# Substitutions in a nanobody against the GGDEF domain of AZC_3085

The starting design was a 117-residue nanobody modelled against the GGDEF domain of AZC_3085, an uncharacterized protein from Azorhizobium caulinodans. It sat across a helical surface and the adjoining strand and loops.

Target sequence: GAVVLMLRDLGVVKTSFGDDWAEPMIVETANLLSRMLPQEACLGRTGESEFTVVTWQPGAAAELAETLIGRLRSAIESGGRRFYLRVGLGVVERPGDATYLLRDAEMAARDCRDGHLLHFAEH

Starting design: QLQLVESGGGLVQAGGSMRLSCAASGSISDYLAGWHRQAPGKQRELVAAIQGDYTTYDDSVKGRFTISRDNTKNTVYLQMNSLKVEDTAVYYCARLGDDGGRTKAYWGQGTQVTVSS

Residues are numbered sequentially along each chain, not by an antibody scheme. Binder Leu32, Leu46, Ala49, Gln51, Tyr54, Thr56 and Leu96 gathered around the target's aromatic pair, Phe17 and Trp21. CDR1 also reached target Tyr84 and Arg86, while CDR3 hydrogen-bonded to target Arg8 and Asp9.

All structures and outcomes came from computation, not from an assay. Each candidate was built on, and compared with, the best design so far, called the template.

## D98E

D98E, in CDR3, left predicted binding about the same and was not kept. Binder Asp98 had no stable contact, whereas the longer glutamate formed a salt bridge with target Arg86. It also approached the like charge of target Asp114, and binder Tyr31 lost its hold on that arginine, which may have offset the gain.

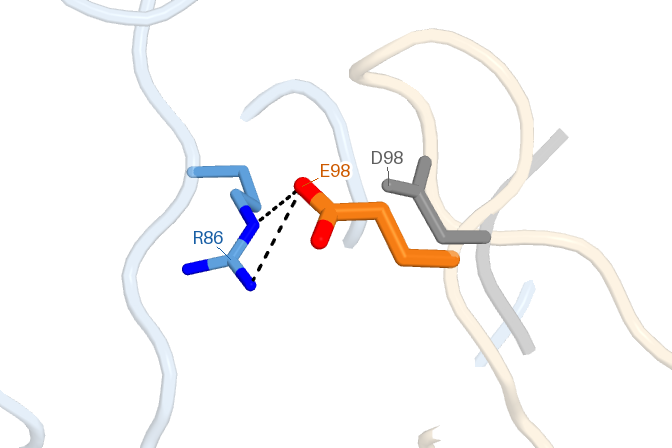
D98E beside target Arg86, with the old binder overlaid on the new pose, the old side chain gray, the new one orange and the target residue blue. In every panel, a dashed line is a polar contact in that particular model; the discussion ignores those that don't recur across predictions.

## T103L

T103L was expected to help, and this candidate became the template. The CDR3 threonine had hydrogen-bonded to target Asp9 and rested against it and Val12. Leucine still lay against Asp9, bonding to it through the backbone, while binder Gly101 lost its bond to target Arg8. The hydroxyl thus appeared dispensable, although these contacts did not explain the improvement.

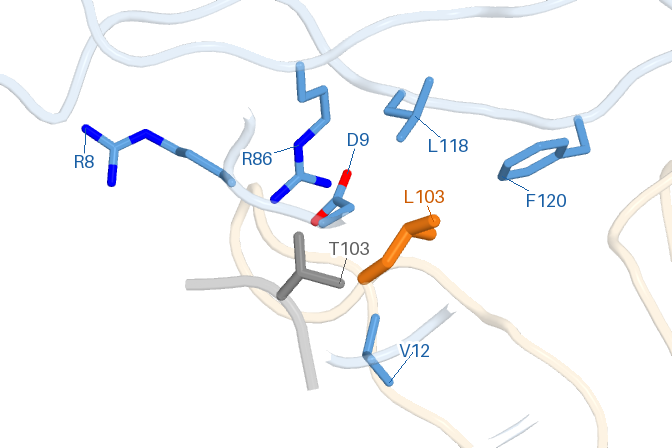
T103L among target Arg8, Asp9, Val12, Arg86, Leu118 and Phe120.

## D30G/D98E/A105V

With D30G/D98E/A105V, the nanobody was more likely to bind, by the model, and all three substitutions were carried forward. In CDR1, Asp30 had no stable contact in the template, but glycine formed a backbone-to-backbone hydrogen bond with target Arg82, perhaps owing to its flexibility. In CDR3, Asp98 by now had a salt bridge to target Arg86; glutamate kept it and also lay against Arg86 and Tyr84.

Binder Ala105 had only grazed target Val12 and Ser16, whereas valine reached Phe17, a suitable partner for a hydrophobic side chain. Binder Ala49 and Leu96 lost contact with that ring, and binder Tyr31 gained a hydrogen bond to target Tyr84. No single substitution could be credited.

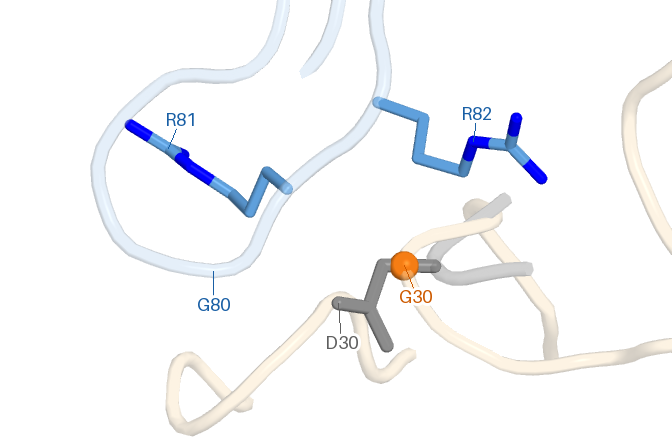
D30G near target Gly80, Arg81 and Arg82, with the old binder overlaid on the new pose.

## T56S

The CDR2 substitution T56S was expected to help and joined the template. Serine, like threonine, hydrogen-bonded to target Trp21 and rested against it, and binder Ala49 regained contact with target Phe17. Removing the methyl group while keeping the hydroxyl may have let CDR2 settle better over the aromatic pair.

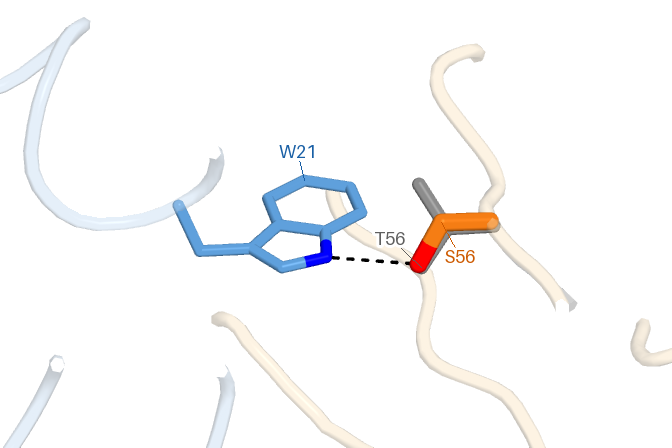
T56S beside target Trp21.

## I50W

I50W made no appreciable difference to predicted binding, so the template stood. Both residues at this CDR2 position only brushed target Trp21, suggesting that the added bulk lay outside the interface. Binder Glu98 gained a salt bridge to target Arg86, while binder Ala49 and Val105 lost contact with target Phe17.

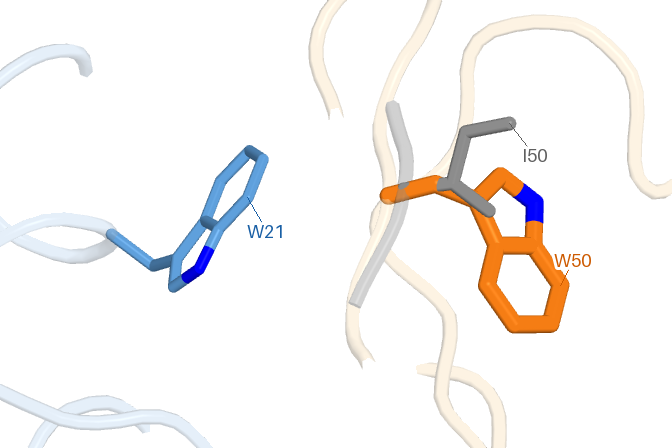
I50W near target Trp21.

## A33M

The A33M candidate was about as likely to bind as the template, by the model, and was set aside. Alanine and methionine at this CDR1 position both had marginal contact with target Phe17, and no other contacts changed.

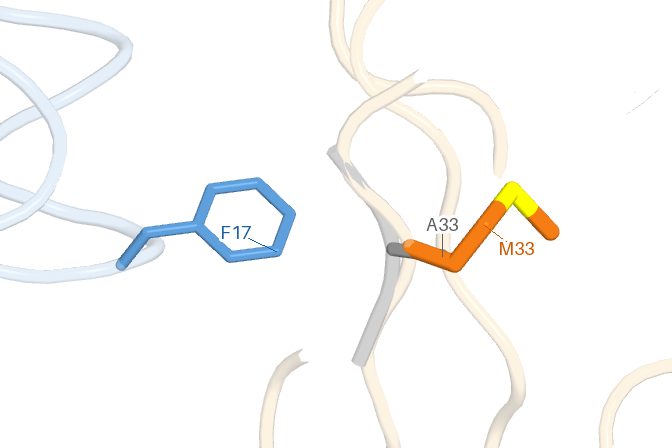
A33M near target Phe17.

## Y54R/S56T/V105A

Y54R/S56T/V105A was expected to hurt greatly and was not kept. Binder Tyr54 had lain against target Trp21 and Arg81. Arginine kept the Trp21 contact and bonded to the backbone of target Asp20, but no longer met Arg81, possibly through charge repulsion. Binder Thr56 preserved serine's contacts, while Ala105 fell short of target Phe17.

The pose shifted, and CDR1 traded its bonds to target Arg82 for bonds to Arg81. Because two earlier substitutions were also reversed, the loss could not be assigned to Y54R alone.

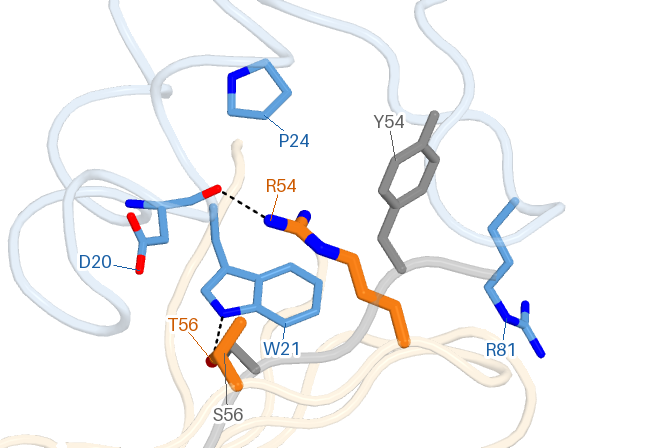
Y54R and S56T with target Asp20, Trp21, Pro24 and Arg81.

## S29D

Predicted binding was essentially unchanged by S29D, which was not adopted. The CDR1 serine had scarcely reached target Arg82, whereas aspartate bonded to it through the binder backbone. Binder Tyr31 lost its own hydrogen bond to that arginine, so one bond seemingly replaced another.

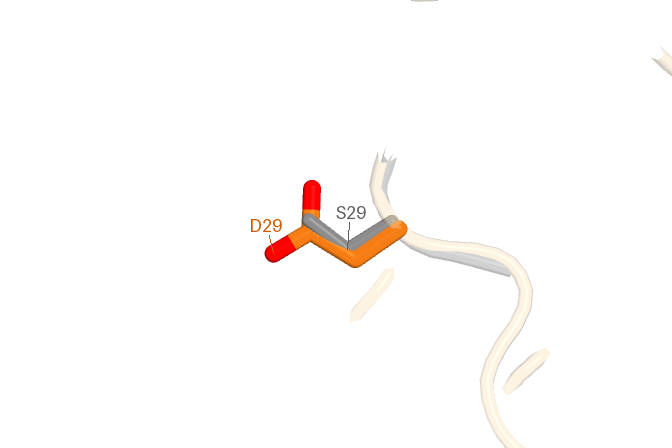
S29D, with no target residue near enough to be drawn.

## L32V/Q51D/V105H

By the model, L32V/Q51D/V105H made binding far less likely, and the template was retained. Binder Leu32 had covered target Phe17 and Trp21, and binder Val105 had met Phe17. Binder Gln51 had lain against target Trp21 and Arg81 while bonding to the Arg82 backbone. The candidate could not be placed reliably, so its contacts were unknown. Shorter or more polar side chains may have suited the aromatic patch poorly, but their effects were not separable.

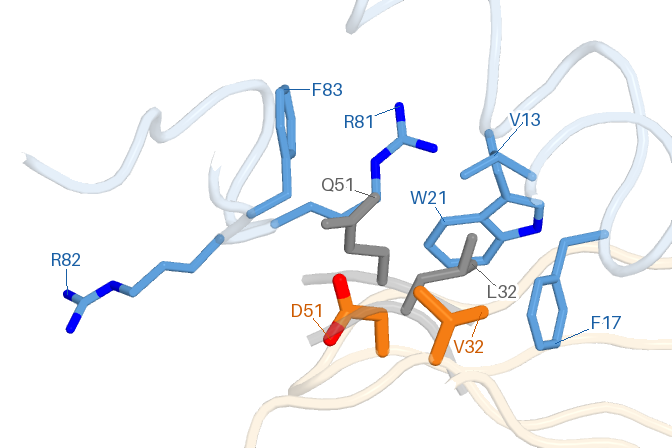
Q51D and L32V with target Val13, Phe17, Trp21, Arg81, Arg82 and Phe83.

## G30D/I50V/R102G

G30D/I50V/R102G was expected to hurt substantially and was dropped. Binder Asp30 exchanged glycine's backbone bond with target Arg82 for a salt bridge to it and a hydrogen bond to Tyr84, while binder Tyr31 stopped resting against both. Binder position 50 stayed peripheral. In CDR3, Gly102 gave up arginine's salt bridges to target Asp9 and Asp114.

Aspartate may have displaced Tyr31, or glycine may have loosened CDR3, but neither effect was isolated. New salt bridges evidently did not guarantee better predicted binding.

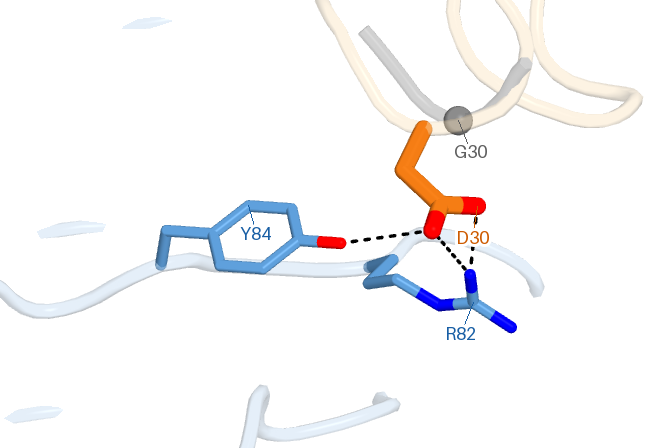
G30D beside target Arg82 and Tyr84, with the old binder overlaid on the new pose.

## S29E

S29E was expected neither to help nor to hurt and was not kept. Like serine, glutamate at this CDR1 position only skimmed target Arg82, forming no salt bridge despite the opposite charge. Binder Tyr31 lost its bond to that residue, while binder Glu98 paired with target Arg86.

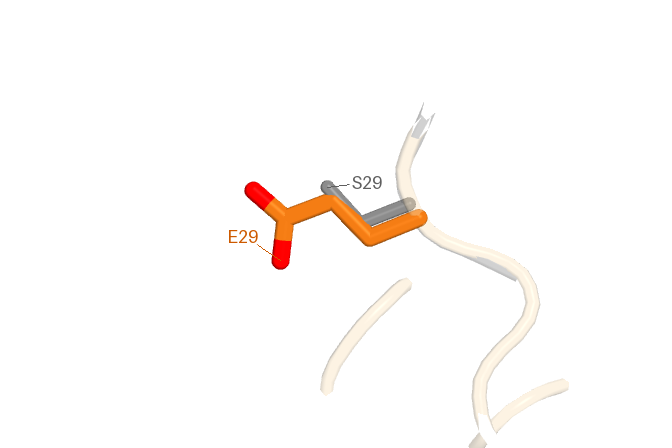
S29E, with no target residue within drawing distance.

## Q51E

Q51E left the nanobody far less likely to bind, by the model, and was rejected. The CDR2 glutamine had linked target Trp21, Arg81 and the Arg82 backbone; with glutamate, no dependable pose emerged. Glutamate has nearly the same shape, but its side chain is charged and cannot donate a hydrogen bond. The site therefore seemed to need the neutral amide, despite the neighboring arginines.

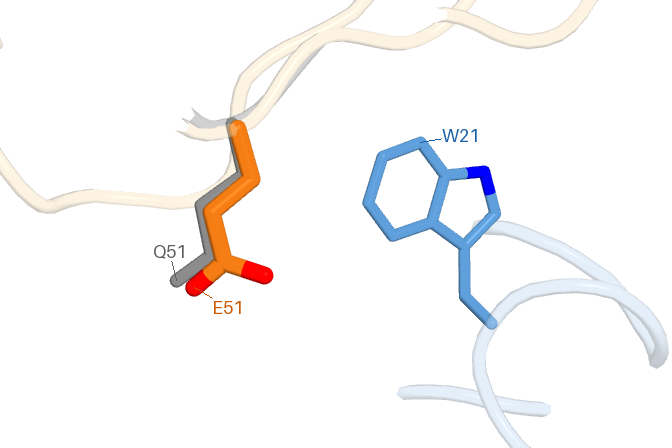
Q51E beside target Trp21, with the old binder overlaid on the new pose.

## I28V

The prediction for I28V was neutral, leaving the template in place. Neither residue at this CDR1 position made a lasting target contact, which probably explained why trimming a methyl group mattered little.

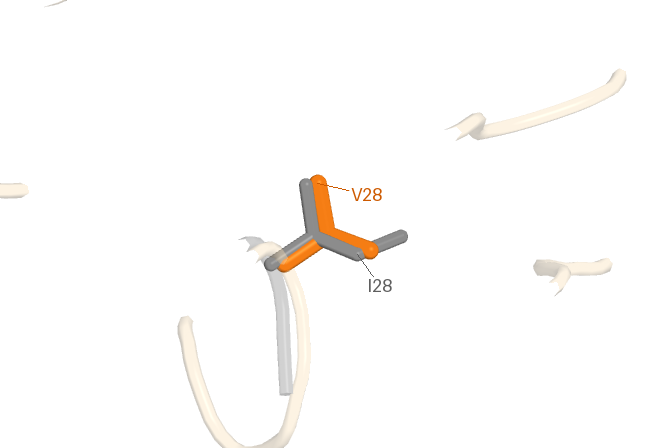
I28V, with no target residue close enough to show.

## G101H

With G101H, binding was about equally likely, by the model, and glycine was retained. That CDR3 glycine had made only glancing contact with target Arg86 and Asp114. Histidine lay against Asp114 and hydrogen-bonded to it, while binder Ala49 lost contact with target Phe17. The new polar bond may have offered little over bonding to water.

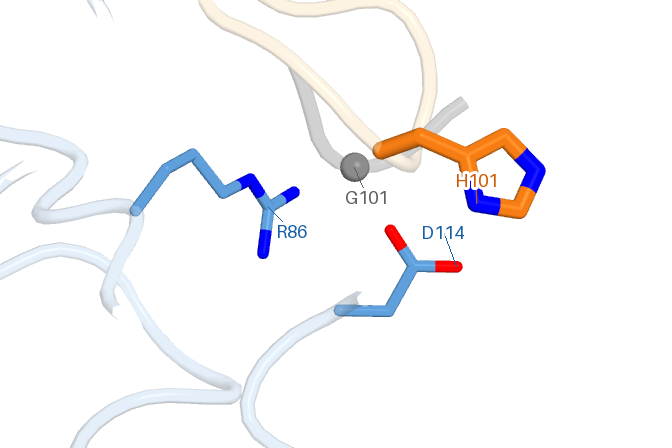
G101H with target Arg86 and Asp114.

## Q51F

Q51F was expected to hurt severely and was not adopted. Where the binder's glutamine had joined target Trp21 to the Arg81–Arg82 strand, phenylalanine yielded no reliable placement. Its ring could in principle stack with tryptophan, but it is bulkier and lacks the amide. Together with Q51E, this suggested that neither similar shape nor hydrophobicity could replace the hydrogen bond to the target backbone.

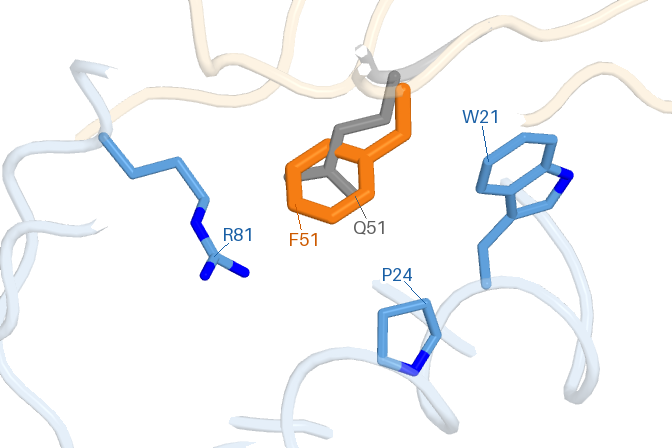
Q51F with target Trp21, Pro24 and Arg81, with the old binder overlaid on the new pose.

## R102D

The charge reversal R102D had little predicted effect on binding and was not carried forward. The CDR3 arginine had formed salt bridges with target Asp9 and Asp114. Aspartate sat near the like charge of Asp9 but paired with target Arg86 instead. This mixed-charge surface apparently offered a partner for either sign.

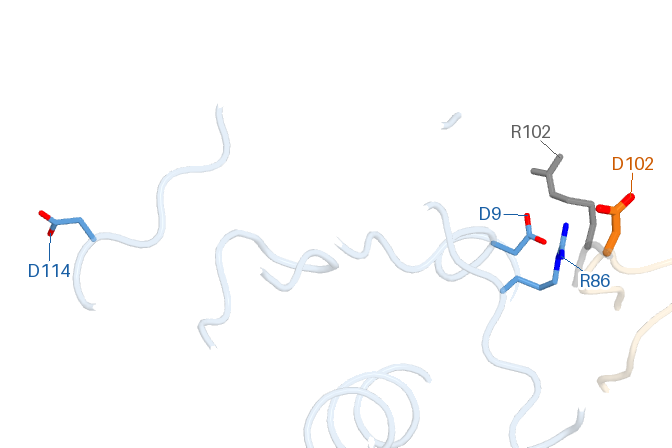
R102D among target Asp9, Arg86 and Asp114.

## G101Q

G101Q made binding neither more nor less likely, by the model, so the template stayed. Unlike the binder's glycine, glutamine reached target His116 and hydrogen-bonded to it, while binder Ala49 again lost target Phe17. As with histidine, an extra polar contact here brought no evident benefit.

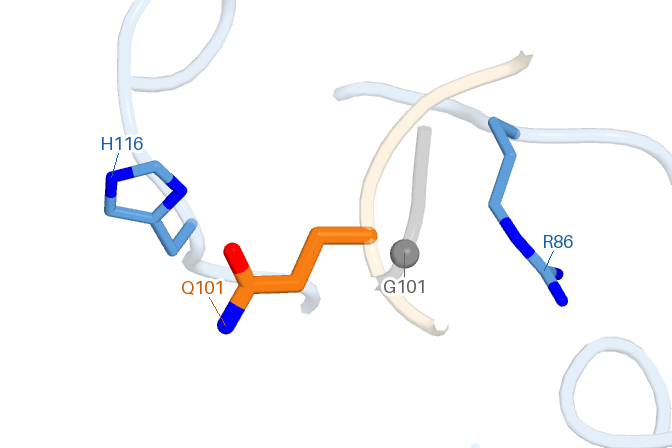
G101Q with target Arg86 and His116.

## The resulting design

The best design overall carried D30G/T56S/D98E/T103L/A105V. By the model, it was far more likely to bind than the starting design, and its interface was predicted with moderate confidence.

Final sequence: QLQLVESGGGLVQAGGSMRLSCAASGSISGYLAGWHRQAPGKQRELVAAIQGDYTSYDDSVKGRFTISRDNTKNTVYLQMNSLKVEDTAVYYCARLGEDGGRLKVYWGQGTQVTVSS

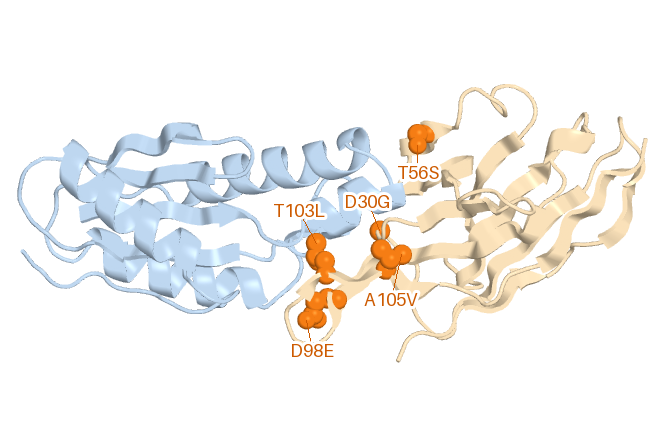
The whole final complex, with the target pale blue, the binder pale orange and side chains differing from the start as orange spheres.

## What the target wants from a binder

The predictions favored close, largely hydrophobic cover for target Phe17 and Trp21, supplied by binder Leu32, Leu46, Ala49, Tyr54 and Val105. Beside Trp21, they preferred serine to threonine at binder position 56. The clearest requirement was the neutral amide of binder Gln51, bonded to the backbone of target Arg82.

Along the target's Arg82–Tyr84 stretch, the favored arrangement combined a backbone bond from binder Gly30 with the ring of Tyr31, although the evidence came from grouped substitutions. Binder position 103 did better with leucine, which in the final design lay against target Asp9, Tyr84 and Arg86. Binder positions 28, 29, 33, 50, 98, 101 and 102 tolerated the single substitutions tried, without gain.

The predictions argued against an acid or an aromatic ring at binder position 51, and against combinations that thinned the cover on target Phe17 or pulled binder Tyr31 from target Arg82, even when they added polar contacts elsewhere.